The target is the alkaline shock family protein YloU from Micrococcales.

Target sequence: MATTGKDPPLEVTEADTVAAAVLGCAGVARMHAGGIPPVATYLPGRRVAGVRLTDSAIEVAVVARPGVRVPTLDTEVRAALAPLARGRAVDVHVADIDMEG

Starting nanobody, numbered sequentially along the chain: QVQLQESGGGLVQAGGSLRLSCAASGRISDILAMGWYRQAPGKERELVATIFVNGETIYADSVRGRFTIARDNAKNTVYLQMNSLNPEDTAVYYCNAILRDSDGDGLRAYWGQGTQVTVSS

Nothing here has been tested in the lab: all structures and effects on binding are a model's predictions.

Q: What happens with G104K+D105E, in the nanobody's CDR3?

A: Predicted binding stays about the same, so the starting design remains the baseline. G104 and D105 make backbone hydrogen bonds to the target's R47 and A49, respectively, and both bonds disappear. The longer E105 still forms a salt bridge with R47, which suggests that either acid can serve here.

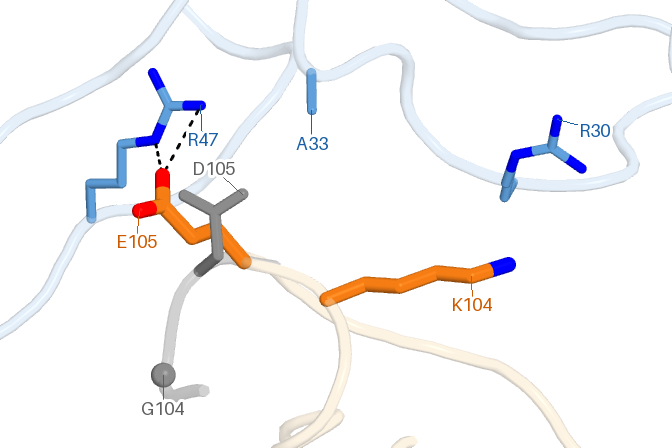
G104K+D105E near the target's R30, A33 and R47, with old side chains in gray, new ones in orange and target residues in blue. In every panel, a dashed line is a polar contact in that particular model; a bond that most other predictions lack is treated as absent in the text.

Q: How does E56R in CDR2 fare?

A: It is predicted to diminish binding sharply and is dropped. The model can no longer place the nanobody with confidence. E56 has no lasting contact with the target, so the contacts don't explain the cost of reversing its charge.

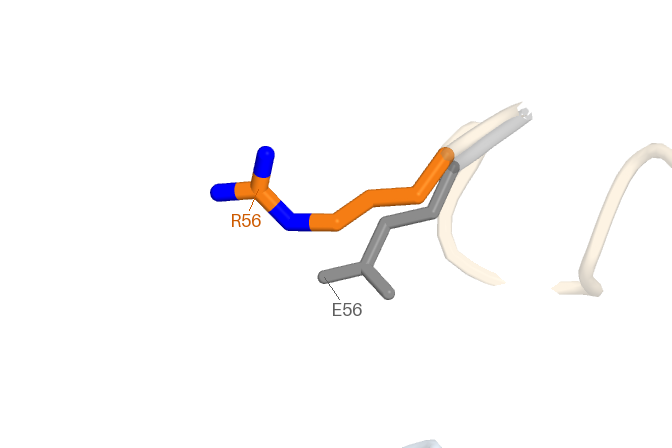
E56R laid onto the baseline pose, with no target residue close enough to draw.

Q: What about I98T+G104F+G106F in CDR3?

A: The trio is predicted to diminish binding, and the baseline stays. I98 rests against A20 and L23 on a target helix, while the smaller, polar threonine keeps only A20. F104 loses glycine's backbone bond to the target's R47, and F106 picks up the target's A33. A poorer hydrophobic fit at 98 may contribute, but the three changes cannot be separated.

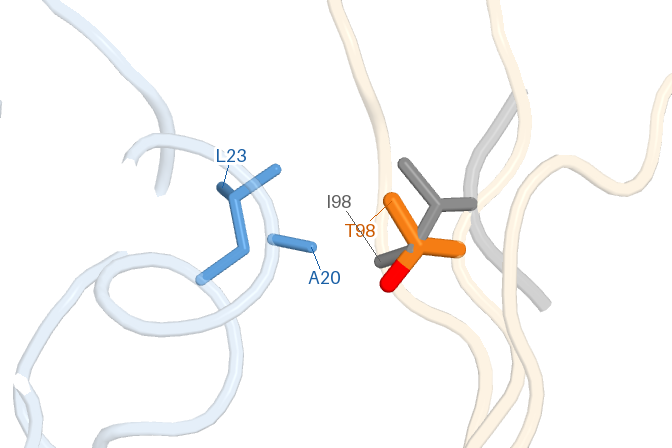
I98T beside the target's A20 and L23.

Q: What does V53M do in CDR2?

A: Predicted binding diminishes, so valine stays. Both side chains lie against the target's L10, leaving the difference unexplained by contacts. Perhaps compact valine suits the spot better than long, flexible methionine.

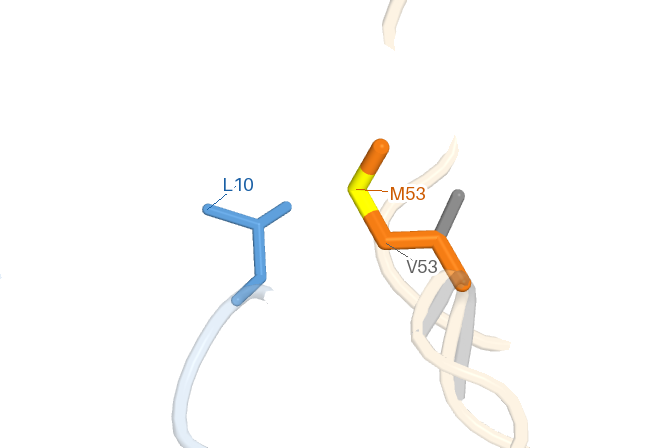
V53M by the target's L10, with the old binder laid onto the new pose.

Q: How does the CDR3 pair L107S+A109I turn out?

A: The model predicts greatly diminished binding, and the pair is discarded. In the baseline, L107 brushes the target's D16, A19, L23 and V48, and A109 grazes L23. The variant has no reliable pose. Serine may leave this mostly hydrophobic patch uncovered, or isoleucine may crowd it.

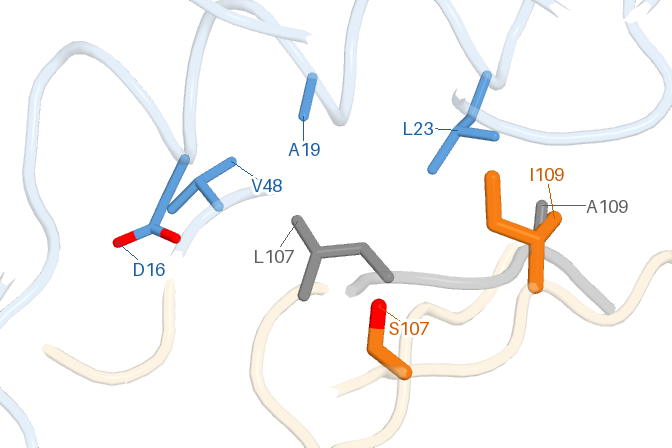
L107S+A109I laid onto the baseline pose, near the target's D16, A19, L23 and V48.

Q: And I98F+R108Q, also in CDR3?

A: This variant is predicted to diminish binding severely and is set aside. It yields no dependable complex to inspect. I98 normally sits on the target's A20 and L23, whereas R108 only skims L23. A rigid ring may be too bulky against the helix, though the lost charge at 108 could also matter.

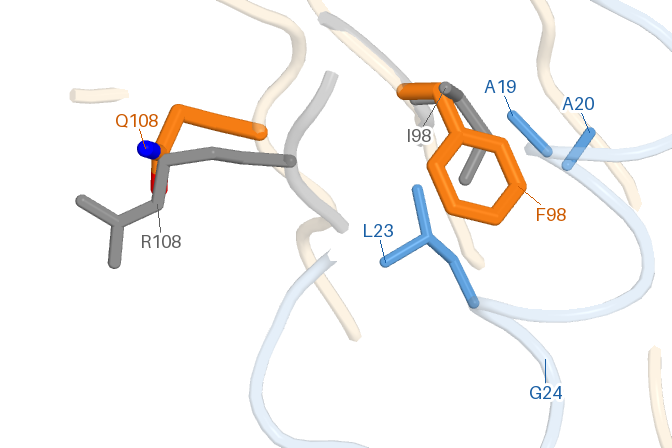
I98F+R108Q laid onto the baseline pose, by the target's A19, A20, L23 and G24.

Q: What comes of N54Y in CDR2?

A: Binding is predicted to diminish, so asparagine stays. N54 touches the target's V12, while tyrosine contacts P9 and L10 and hydrogen bonds to the L10 backbone. Elsewhere, the nanobody's Y37 gains a bond to the target's A20 backbone, and its E56 and I58 meet the target's V12 and T17. The ring may be nudging the nanobody into a less favorable position despite these additions.

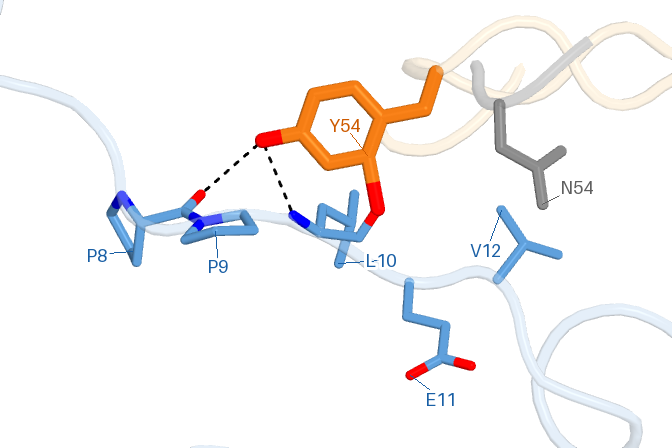
N54Y alongside the target's P8 through V12.

Q: What is the effect of F52G in CDR2?

A: This single change is predicted to diminish binding drastically and is not kept. F52 spans the target's V12, T17 and A20, and without its side chain the model finds no convincing pose. The ring probably serves as a hydrophobic anchor, though glycine may also loosen the backbone.

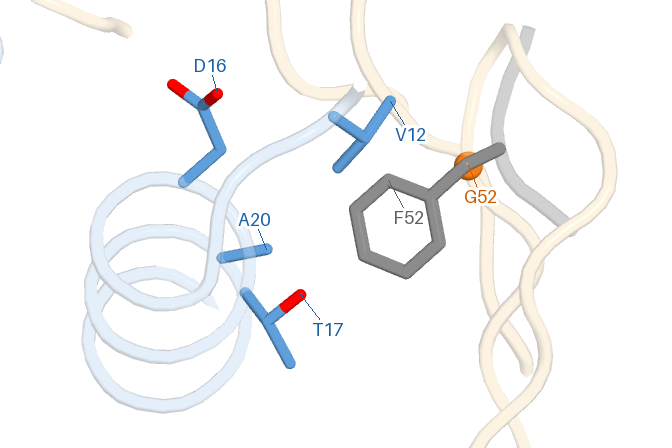
F52G near the target's V12, D16, T17 and A20.

Q: How does N54F+G106V+L107T perform across CDR2 and CDR3?

A: The prediction is diminished binding, and the baseline holds. F54 leaves the target's V12 for P9, L10 and E11. V106 and T107 replace light contacts with backbone hydrogen bonds to the target's R47 and M31, while the nanobody's R108 approaches the like-charged target R30. That repulsion, the ring at 54 or the smaller side chain at 107 could each offset the new bonds.

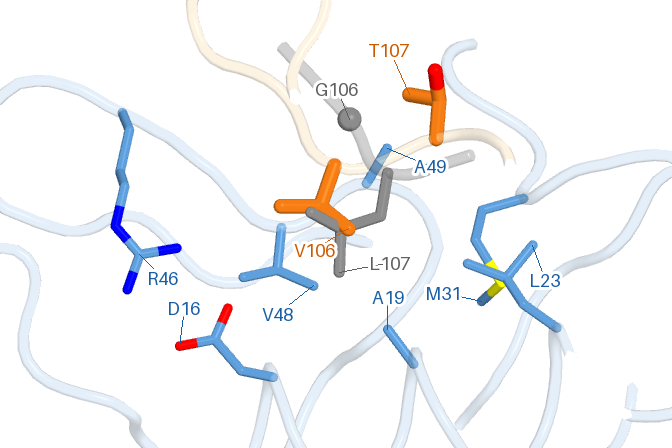
G106V+L107T among target residues including L23, M31, R46 and V48.

Q: What about N54Y+G106L?

A: Together they are predicted to diminish binding, and neither is carried forward. Y54 keeps the target's V12 and adds P8, L10 and E11. L106 settles against the target's M31, where glycine only grazed R47 and A49. Since N54Y alone is also unfavorable, the ring is a plausible cause, and leucine's own effect is unclear.

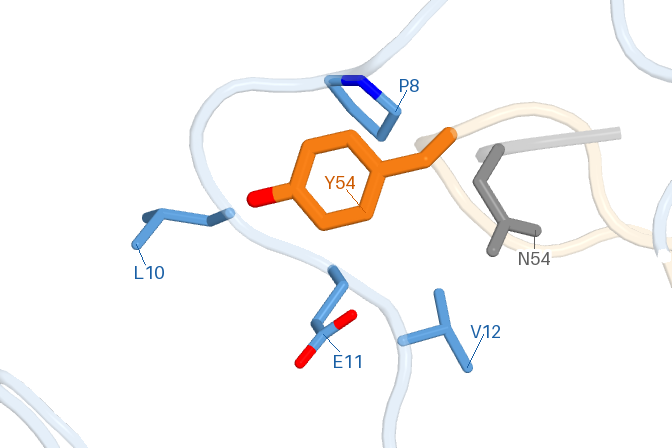
N54Y with the target's P8, L10, E11 and V12.

Q: How does I98L+L107H in CDR3 compare?

A: A steep loss of binding is predicted, so the baseline is unchanged. With no trustworthy pose, only the old contacts offer clues. Leucine branches differently from isoleucine and may fit the target's A20 and L23 less well. Histidine may be too polar for the nearby target residues A19, L23 and V48.

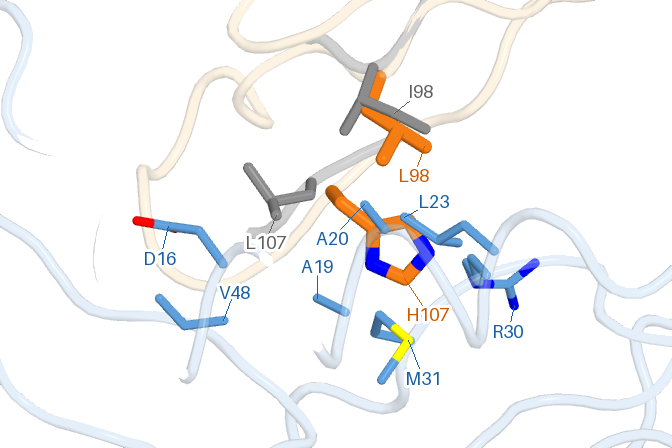
I98L+L107H laid onto the baseline pose, near the target's A19, A20, L23 and V48.

Q: What does N54D+G104S+L107Y bring?

A: It is predicted to boost binding and becomes the baseline. D54 keeps asparagine's size and its contact with the target's V12, while S104 gives up the backbone bond to the target's R47. Where leucine made only glancing contacts, Y107 presses on the target's V48 and hydrogen bonds to D16, R46 and the M31 backbone.

The nanobody's R100 also gains a bond to the target's R47 backbone, and its R108 lies against the target's R30 despite their like charges. Better filling of the site at 107 is an appealing explanation, but no change is isolated.

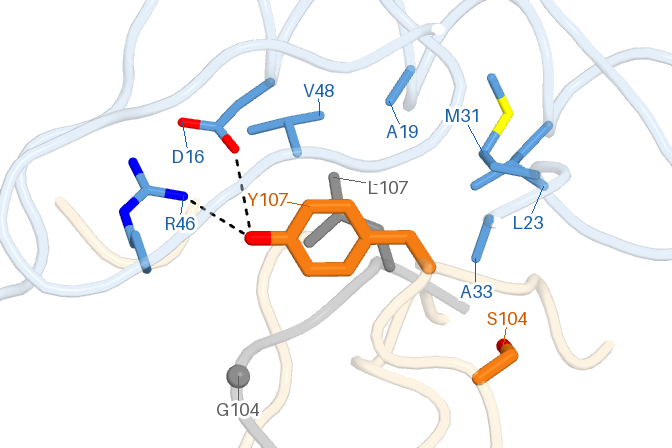
G104S+L107Y with target residues including D16, M31, R46 and V48.

Q: What happens with R100F in CDR3?

A: The change is predicted to boost binding and joins the baseline. R100 bonds to the target's R47 backbone but holds a positive charge close to the target's R46. F100 makes no persistent target contact in this variant. The gain therefore probably comes from relieving repulsion, even at the price of a hydrogen bond.

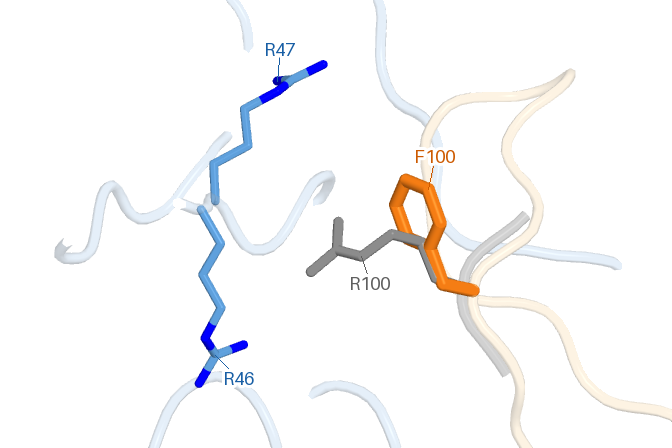
R100F next to the target's R46 and R47.

Q: What if S104G+Y107L restores those two starting residues?

A: That is predicted to diminish binding, so S104 and Y107 stay. Position 104 touches the target only lightly either way. Leucine loses tyrosine's hydrogen bonds to the target's D16, R46 and M31, along with its close fit against A19 and V48. This points toward 107 as the larger contributor, though serine could help shape the loop.

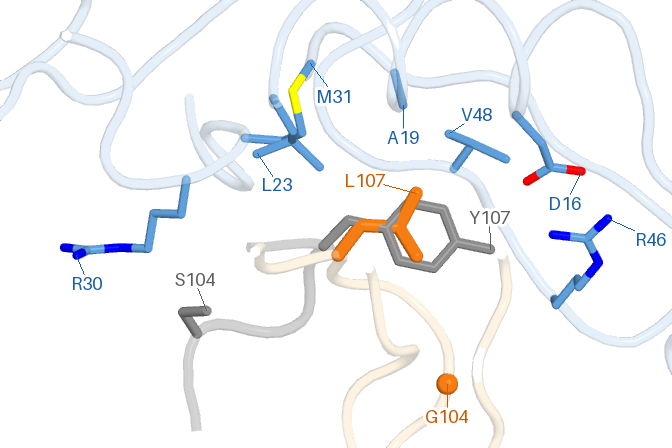
S104G+Y107L near target residues including D16, A19, M31, R46 and V48.

Q: How does G106S+Y107F work out in CDR3?

A: The model predicts a boost in binding, and this variant becomes the baseline. G106 merely skims the target's A49, whereas S106 nestles against the target's M31 and hydrogen bonds to its backbone. F107 retains the V48 contact and its own backbone bond to M31, but loses the A19 contact and the bonds to D16 and R46. Tyrosine's hydroxyl thus seems dispensable, at least alongside S106.

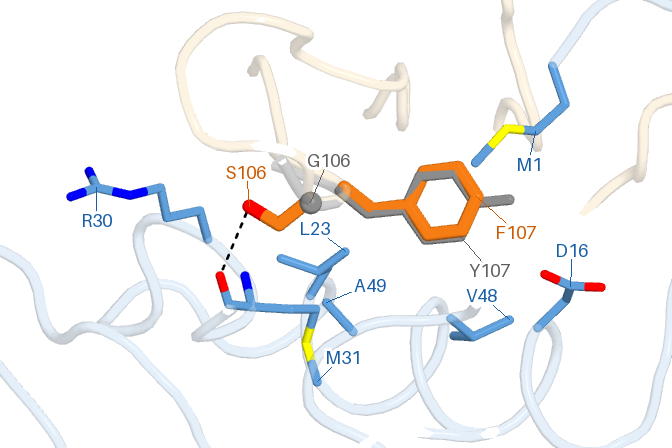
G106S+Y107F among target residues including D16, M31, V48 and A49.

Q: What does D30W do in CDR1?

A: It leaves predicted binding essentially unchanged and is not adopted. The nanobody's D30 touches the target's M1, while tryptophan reaches P8 and P9. The nanobody's D54 also gains a bond to the target's V12 backbone, and its W111 meets the target's A26. These additions bring no clear benefit, possibly because the ring leans on a flexible end of the target.

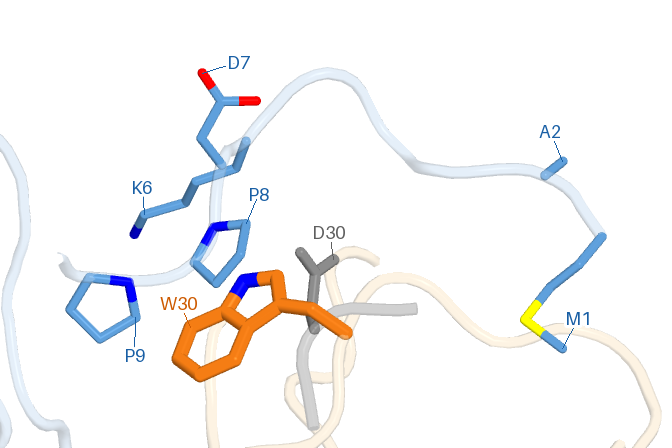
D30W near the target's N-terminal residues, including M1, P8 and P9.

The best design overall carries N54D+R100F+G104S+G106S+L107F. It has a confidently modelled interface and is predicted to bind far better than the start.

Final sequence: QVQLQESGGGLVQAGGSLRLSCAASGRISDILAMGWYRQAPGKERELVATIFVDGETIYADSVRGRFTIARDNAKNTVYLQMNSLNPEDTAVYYCNAILFDSDSDSFRAYWGQGTQVTVSS

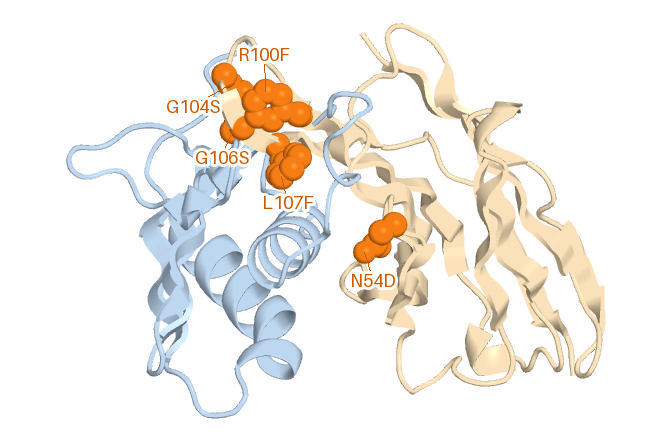
The final complex, with the target in pale blue, the nanobody in pale orange and side chains that differ from the start as orange spheres.

The predictions favor hydrophobic cover for the target's helix and the loop before it. The nanobody's F52 spans V12, T17 and A20, its I98 fits A20 and L23, and its compact V53 meets L10. In support, the nanobody's L32 rests on the target's D16, A109 on L23, and framework residues Y37 and W111 on G24.

In CDR3, they favor phenylalanine or tyrosine at 107 against the target's V48, with serine at 106 alongside the phenylalanine and both bonding to the target's M31 backbone. An acid at 105 pairs with the target's R47, and an uncharged residue at 100 avoids repelling its R46.

The model disfavors removing the ring at 52, methionine at 53, aromatics at 54 and arginine at 56. Variants that replace I98 or put serine, threonine or histidine at 107 also fare worse, though always with other changes present. On this target, extra contacts alone are a poor guide to predicted binding.